# Side-chain chemistry at an antibody interface with a phosphohexomutase domain

A surface that mixes charged, polar and hydrophobic side chains poses a problem of fit, because a binder must replace the water it displaces from polar groups while covering nonpolar ones without crowding them. The site considered here is such a surface, formed by strands, loops and helices of an alpha-D-phosphohexomutase C-terminal domain-containing protein from Rhabditida. The binder is an antibody Fv.

Target: MANYLASQNLNMKKQLFNIYNKYGFHLIRNSYWTVPENNVTKKLFNNLRENGKYPVNIDGNNCEEKYVVKHVRDLNTGFDSSQPNNKAILPLSTTSDMITFTLASGSLVTLRASGTEPKIKYYIELQTEPGKTENDLEQVENELNQLENNVVQTLLQPEKYGLISR

Starting design: VH: QVQLQESGPGLVKPSETLSLTCTVSGYSITRLYSWNWIRQPFGKGLEWMGYINSKGNILFNPSLKNRVTISRDTSKNQFSLKLSSVTAADTAVYYCARLGEIKMIDYWGQGTTVTVSS VL: DIQMTQSPSSLSASVGDRVTITCRASQDINDALNWYQQKPGKAPKLLIYYAEELQSGVPSRFSGSGSGTDYTFTISSLQPEDIATYFCQQGNNYPLTFGGGTKLEIK

This is the structural model for those sequences.
């Protein structure tokens, strides 16, 4: 029994890392910060929009290529830099703020607010180059943690807006 | 406006390769999002099989053990599934689908039934 | 793999009843939970995304709630056209995984 269960677990783990080696790691990080007052959410999202001039990077002054913003999609305003004339084809949402940034690395960052909860939620998908193995897992996890920190410090700015950590 | 349509043989013999194509209209598969295959064995739940994203990067469900190949033909706005070494357990309805940035599936094809039988 | 446990597996209710379906994830999925409706012989249709957001064109009698590992789908007043199987799906980790489904019938 134990050898059979261990063998199956090792086989699944081996297949997962083979997939990551061939196609790169694809890791997701979701979390949120609590908003102290309802008007803070609108101020935060309006500041990100800056009358159509969205952030161009998410690493502050470091200007690393992998944190450069390549595309922006804003469901609330209809701005979509991946489309002709920067206009979305998909249905827009006027009840929830949601902006998706595509980074030069291929990583995705989505910020979202709800009308029912005092939270600003974020969704990060880190995508790495092919060729990494299980030995690279700690480094990839560190990269995900750094990307999350950049999202929090650059886009959410919790000290500026008085956000409360999860 | 966005529509996905599966096509391919409905009957496949055991040990052969299941091959399906999804034709997408109303949105370019190279712009954004991930383009997925999902299956539903009769009377059972849904199983995510994998995707090809707008950049051509691929990810599979490890439960399918190297049997899955996903590819695309960007000139026809199509993406395809191959599942090798099929058995009766692979008999299912197969859906192609679009996966959004927060990992919800907002557009589904109508589905195509594939039966694995001698 | 994140396992999604959906209950009940089947349910009968009368028109006008409040219907509640639950999903439990084997670990925290950070609100990345979606709900689908599948009518007999049809593909699934997205109703609720990210735990609570109503998809465009979906009637307001449908709602979702929950956080962490526990999520709830509610139909506030059941209608005849709501006969379907309902599925939850988590989007927090690959592979994406679905609940086993709840078959809803009307008495």
């Amino acid at each position: 029994m134990a050898n059979y269960l261990a063998s199956q677990n090792l086989n699944m783990k081996k297949q997962l890392f083979n997939i990551y080696n061939k196609y790169g790691f694809h890791l997701i990080r979701n979390s949120y910060w609590t908003v102290p007052e309802n008007n803070v959410t609108k101020k935060l999202f309006n500041n990100l929009r800056e009358n159509g001039k969205y952030p161009v990077n998410i690493d502050g002054n470091n200007c690393e290529e992998k944190y450069v913003v390549k595309h922006v999609r804003d469901l609330n305003t209809g701005f979509d830099s991946s489309q002709p004339n920067n206009k979305a084809i998909l249905p827009l949402s006027t009840t929830s703020d949601m902006i998706t940034f595509t980074l030069a690395s291929g990583s995705l960052v989505t910020l979202r607010a709800s009308g029912t909860e005092p939270k600003i939620k974020y969704y990060i998908e880190l995508q790495t180059e092919p060729g990494k193995t299980e030995n690279d897992l700690e480094q990839v996890e560190n990269e995900l943690n750094q990307l999350e920190n950049n999202v929090v410090q650059t886009l959410l700015q919790p000290e500026k807006y008085g956000l409360i950590s999860r | 406006q966005v529509q996905l349509q599966e096509s391919g043989p409905g009957l496949v013999k055991p040990s052969e390769t299941l091959s399906l194509t999804c034709t997408v209209s109303g949105y370019s598969i190279t712009r954004l999002y991930s383009w997925n295959w999902i299956r539903q064995p009769f009377g059972k739940g849904l199983e995510w099989m994998g995707y090809i994203n707008s950049k051509g990067n691929i990810l599979f469900n490890p439960s399918l053990k190297n049997r899955v190949t996903i590819s695309r033909d960007t000139s026809k706005n199509q993406f395809s599934l191959k599942l090798s070494s099929v058995t009766a357990a692979d008999t299912a309805v197969y859906y192609c689908a679009r996966l959004g940035e927060i990992k919800m599936i907002d557009y589904w094809g109508q589905g195509t039934t594939v039966t694995v039988s001698s | 793999d994140i396992q999604m446990t959906q209950s009940p597996s089947s349910l009968s209710a009368s028109v006008g009843d409040r219907v509640t379906i639950t999903c439990r994830a084997s670990q925290d999925i950070n609100d990345a939970l979606n709900w689908y409706q599948q009518k007999p012989g049809k593909a699934p249709k997205l109703l609720i995304y990210y735990a609570e957001e109503l998809q465009s064109g979906v009637p307001s009698r449908f709602s979702g709630s929950g956080s962490g590992t526990d999520y709830t789908f509610t139909i506030s007043s059941l209608q005849p056209e709501d006969i379907a199987t309902y599925f939850c799906q988590q989007g927090n980790n690959y592979p994406l995984t679905f609940g086993g489904g709840t078959k809803l019938e009307i008495k």

Numbering is sequential along each chain shown. Binder residues carry the prefix VH or VL, and unprefixed residues belong to the target. All structures and effects on binding are computed from a model of the interface, and none is measured. Each step mutates the reference, meaning the best design so far, and is compared with it.

## Charged and polar surroundings of the CDRs

Step 1, VH Lys103Ser/VL Glu53Ile, is predicted to be very harmful. In the starting design, VH Lys103 in CDR-H3 lies against Ile28 and forms a salt bridge with Glu125, while VL Glu53 in CDR-L2 pairs with Arg112. Neither replacement can form a salt bridge, and the mutant cannot be placed reliably on the target. This step alone cannot divide the cost between the mutations.

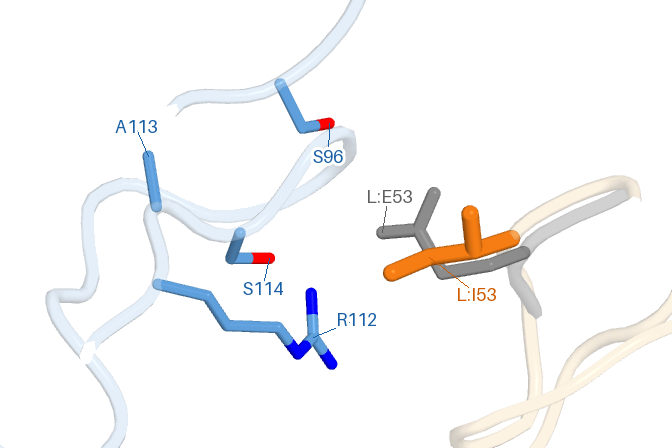
VL Glu53Ile near Arg112 and Ser114, with the old side chain in gray, the new one in orange and target residues in blue. The close-ups each come from a single predicted structure, whose polar contacts are dashed; the discussion ignores those that don't recur across predictions.

In step 2, VH Leu32Lys is also predicted to be strongly harmful. This CDR-H1 leucine rests on Ser82, whereas the lysine leaves the binding mode uncertain. A long, positively charged side chain may be poorly accommodated so close to Arg73.

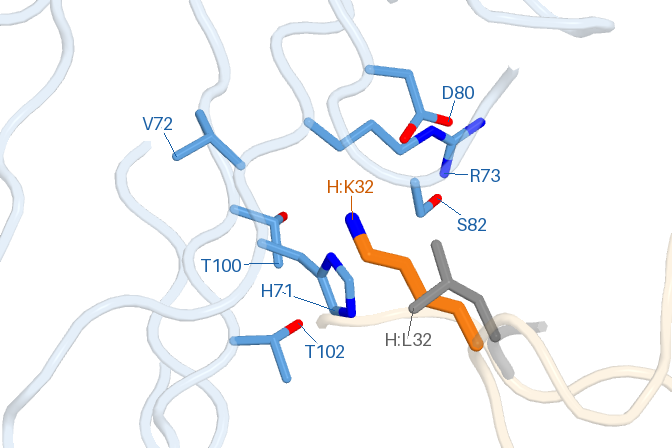
VH Leu32Lys near Arg73, Asp80 and Ser82.

Step 3 introduces VL Asn92Tyr, with a large harmful effect predicted. The CDR-L3 asparagine hydrogen-bonds to the target's Asn30, and with tyrosine no dependable arrangement emerges. An aromatic ring probably cannot reproduce the geometry of this compact amide pairing. The starting design remains the reference.

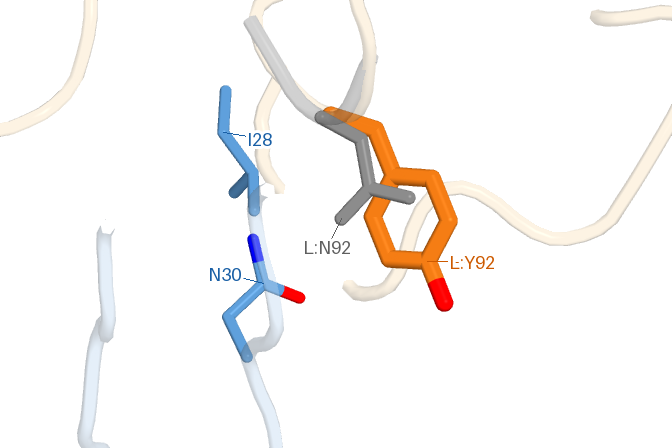
VL Asn92Tyr beside the target's Ile28 and Asn30.

## Contacts across the strands and at their margins

Step 4, VH Ile58Met/Lys103Ser, is predicted to be helpful and becomes the reference. In CDR-H2, VH Met58 packs against Tyr23 as isoleucine did. VH Ser103 gives up the contacts with Ile28 and Glu125, instead resting against Tyr123 and hydrogen-bonding to it. VH Tyr51 also gains a hydrogen bond to Gln127, and VL Tyr50 now packs against and hydrogen-bonds to the target's Asn30.

The benefit cannot be assigned to either mutation alone. However, serine is evidently acceptable at VH 103, which shifts suspicion for step 1 toward VL Glu53Ile.

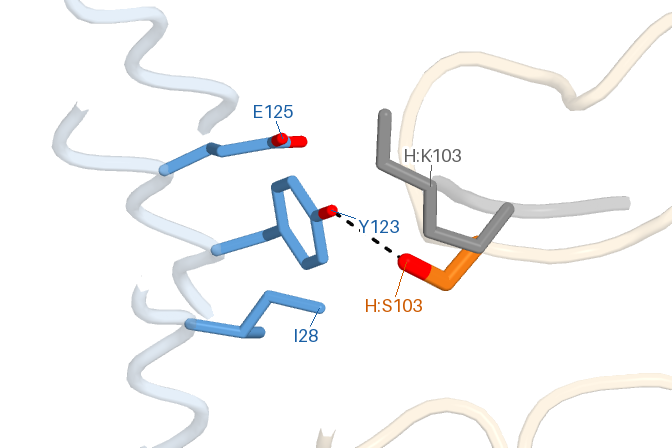
VH Lys103Ser among Ile28, Tyr123 and Glu125.

VL Tyr50Leu, in step 5, is predicted to be harmful and is discarded. The CDR-L2 tyrosine spans the target's Asn30, Arg112 and Lys121. Leucine still touches Arg112 and hydrogen-bonds to Lys121 through its backbone, but no longer reaches Asn30. A broad ring with a polar tip seems better suited to lying among these side chains than a shorter aliphatic branch.

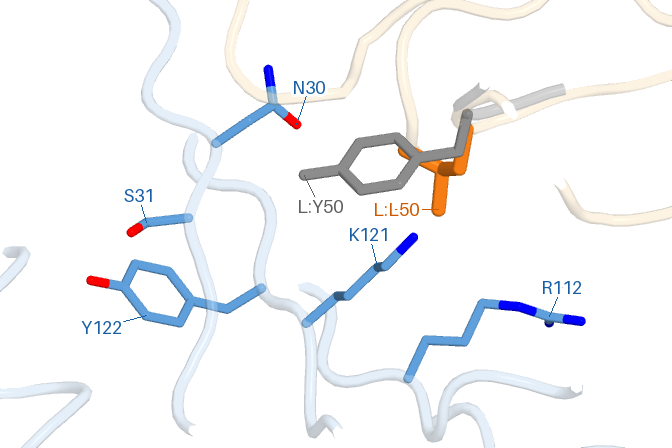
VL Tyr50Leu near the target's Asn30, Arg112 and Lys121.

For step 6, VL Asn30Ser in CDR-L1, the prediction is harmless, with no gain to justify replacing the reference. Serine preserves the packing against the target's Asn30 but loses the hydrogen bond to Arg166. The bonds from VH Tyr51 to Gln127 and from VL Tyr50 to Asn30 also disappear. These appear dispensable, suggesting that the cost in step 5 owes more to lost packing than to the lost hydroxyl.

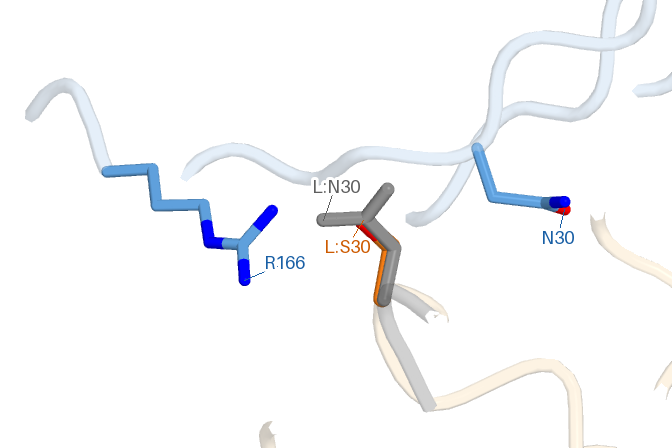
VL Asn30Ser beside the target's Asn30 and Arg166.

Step 7, VH Tyr27Phe, is likewise predicted to be harmless and is not retained. The CDR-H1 tyrosine has no persistent contact in this reference, whereas phenylalanine settles against Ile89 and Leu90. The VL Tyr50 hydrogen bond to Asn30 is again absent. Although the new nonpolar pairing is chemically reasonable, it brings no evident advantage.

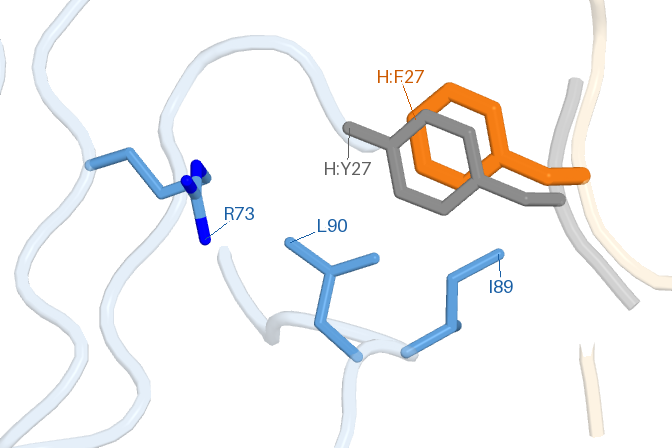
VH Tyr27Phe near Arg73, Ile89 and Leu90.

## The helical patch and neighbouring polar sites

In step 8, VH Leu59Ala/Phe60Glu is predicted to be severely harmful and is rejected. In the reference, VH Leu59 covers Tyr20 and His26, and VH Phe60 lies against Tyr23. Alanine only grazes Tyr23, while glutamate keeps contact with that ring and adds a hydrogen bond.

The Fv shifts, separating framework residue VH Pro62 from Gln15 and Leu16 and loosening VH Ser103 from Tyr123. New polar contacts, including VH Asn57 with Glu129 and VL Glu52 with Arg112, do not compensate. The helical patch probably needs hydrophobic cover, although the two mutations' contributions are unresolved.

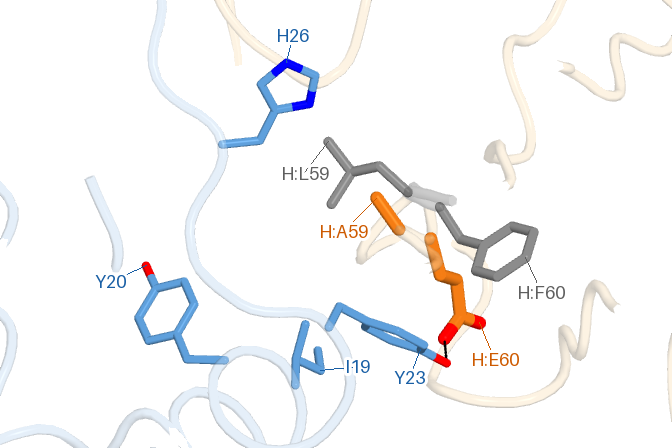
VH Leu59Ala/Phe60Glu against Ile19, Tyr20, Tyr23 and His26.

Step 9 brings VL Asn92Leu, which is predicted to be very harmful and is also rejected. The original amide bonds to the target's Asn30, whereas the mutant has no well-defined placement. Leucine is close to asparagine in size but its side chain cannot hydrogen-bond. Read with step 3, this suggests that both polarity and fit matter here.

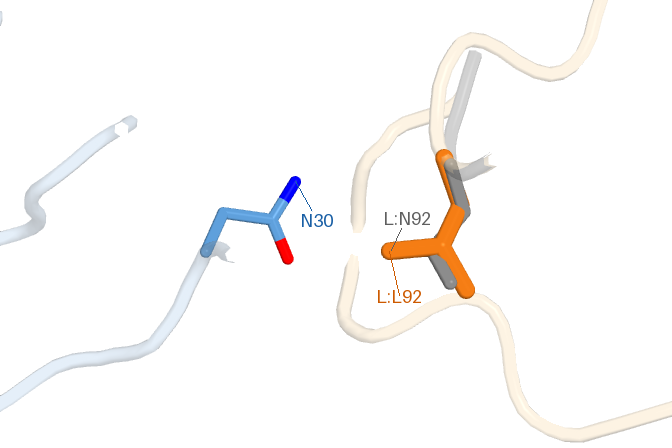
VL Asn92Leu facing the target's Asn30.

A helpful effect is predicted for step 10, VH Leu32Gly, which becomes the reference. Leucine by now leans on Arg73, while glycine makes no lasting contact and VH Tyr33 packs against the arginine instead. The two hydrogen bonds gained by VH Tyr51 and VL Tyr50 in step 4 are lost. Removing the side chain may relieve crowding or let CDR-H1 bend more favorably, and either reading is compatible with the poor result for lysine.

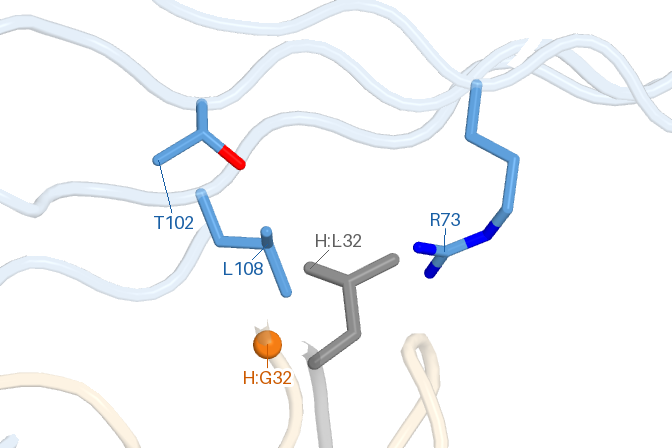
VH Leu32Gly near Arg73, Thr102 and Leu108.

Step 11, VH Met58Ser, is predicted to be harmless, and methionine is kept. Serine still touches Tyr23, while elsewhere VH Glu101 loses contact with Met98. A large hydrophobic side chain therefore seems unnecessary at VH 58, which hints, without proving, that VH Lys103Ser supplies the benefit in step 4.

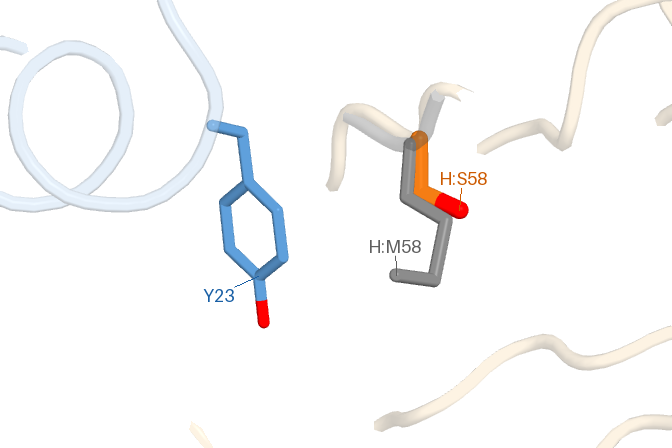
VH Met58Ser beside Tyr23.

## The surroundings of Tyr123, Arg112 and Arg73

Step 12 combines VH Ser103Gly/VL Asn92Thr and is predicted to be harmful, leaving the reference unchanged. Glycine loses the hydrogen bond to Tyr123 and retains only marginal contact with it. Threonine brushes Ile28 and the target's Asn30 without the hydrogen bond that asparagine makes. VH Tyr33 gains packing on Leu90 and VL Asn30 bonds to the backbone of the target's Asn30, but these do not offset the losses. Either mutation, or both, could be responsible.

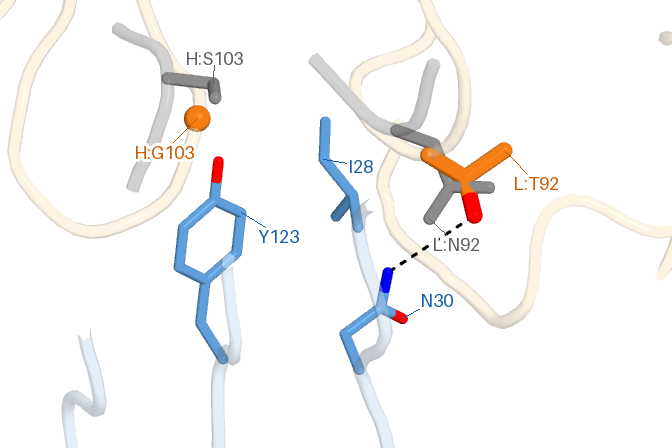
VH Ser103Gly/VL Asn92Thr near the target's Ile28, Asn30 and Tyr123.

VH Met58Trp/VL Glu53Ser, in step 13, is predicted to be strongly harmful and is not adopted. Tryptophan maintains the packing on Tyr23. VL Glu53 lies along Arg112, forms a salt bridge with it and bonds to the Gly115 backbone, whereas serine offers only a hydrogen bond to Arg112. VL Glu52 picks up a salt bridge to Arg112, and VL Asp31 pairs with Lys119 while approaching the like-charged Glu117.

The echo of step 1 suggests that a carboxylate is needed at VL 53. Neither step isolates that position, however, and the bulk of tryptophan may contribute here.

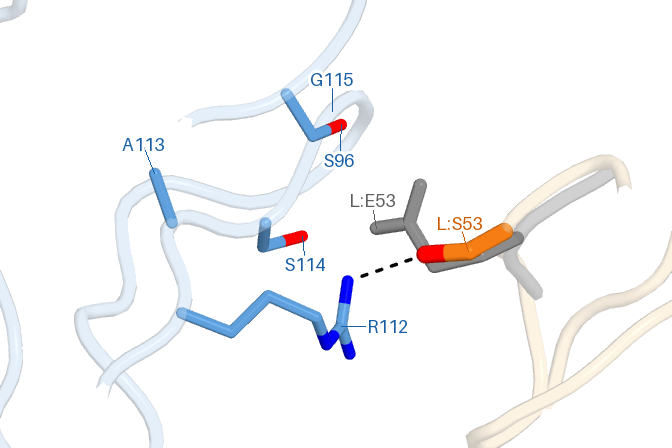
VL Glu53Ser near Arg112, Ser114 and Gly115.

In step 14, VH Arg31Ser is predicted to be helpful and is carried forward. The CDR-H1 arginine only skims Ser82 and Gln83. Serine hydrogen-bonds to Gln83, and its backbone bonds to Arg73 and Ser82. VH Tyr51 regains its bond to Gln127, although VH Tyr33 loses its hydrogen bond to Arg73 and VH Lys55 approaches the like-charged Lys70. A small, neutral residue plausibly lets the loop sit closer while removing positive charge from the vicinity of Arg73.

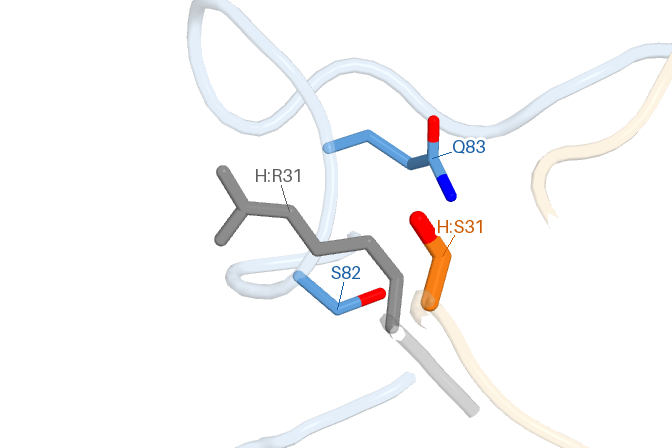
VH Arg31Ser beside Ser82 and Gln83.

Step 15, VH Glu101Gly, is predicted to be harmful and is discarded. The CDR-H3 glutamate forms a salt bridge with Arg73, hydrogen-bonds to Thr100, and packs against both residues and Leu108. Glycine keeps only the backbone bond to Thr110. VH Tyr33 gains contacts with Arg73 and Leu90, but VH Tyr27 and VH Ser31 lose their bonds to Arg73 and Ser82, respectively. The glutamate thus appears both to balance the arginine's charge and to organize CDR-H1 around it.

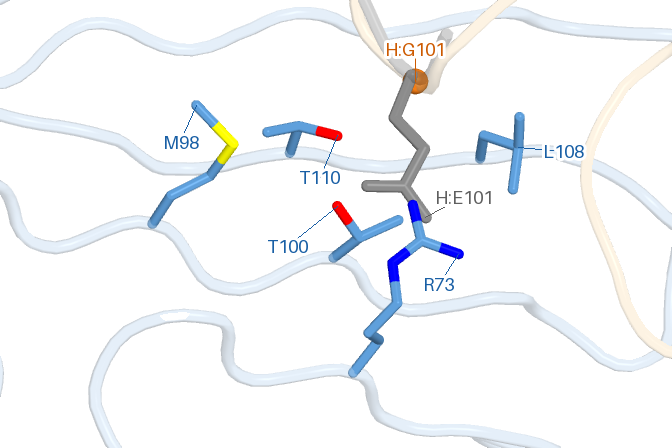
VH Glu101Gly among Arg73, Thr100, Leu108 and Thr110.

## The interface as a whole

The best design is that of step 14, carrying VH Arg31Ser/Leu32Gly/Ile58Met/Lys103Ser with VL unchanged. It has a confidently modelled interface and is predicted to bind far better than the starting design.

Final design: VH: QVQLQESGPGLVKPSETLSLTCTVSGYSITSGYSWNWIRQPFGKGLEWMGYINSKGNMLFNPSLKNRVTISRDTSKNQFSLKLSSVTAADTAVYYCARLGEISMIDYWGQGTTVTVSS VL: DIQMTQSPSSLSASVGDRVTITCRASQDINDALNWYQQKPGKAPKLLIYYAEELQSGVPSRFSGSGSGTDYTFTISSLQPEDIATYFCQQGNNYPLTFGGGTKLEIK

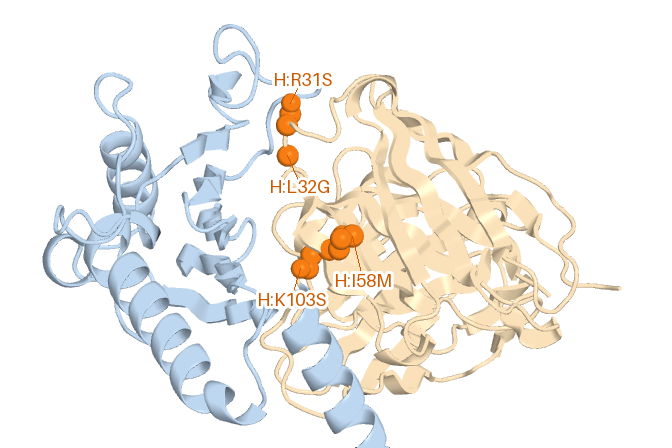
The final complex, with the target in pale blue, the binder in pale orange and side chains that differ from the start as orange spheres.

The predictions favor acidic partners for the target's arginines: VH Glu101 for Arg73 and, on less direct evidence, VL Glu53 for Arg112. Around the target's Asn30 they favor an amide at VL 92 and an aromatic ring at VL 50. The helical patch appears to want hydrophobic cover from VH Leu59 and VH Phe60 taken together. Elsewhere small residues are preferred, with serine at VH 31, glycine at VH 32 and probably serine at VH 103, facing Tyr123.

There is some latitude at VH 27, VH 58 and VL 30. The predictions argue against long cationic side chains at VH 31 and VH 32, hydrophobic replacements for VL Asn92, removal of the arginine-binding carboxylates, and exchanging nonpolar packing on the helical patch for polar contacts.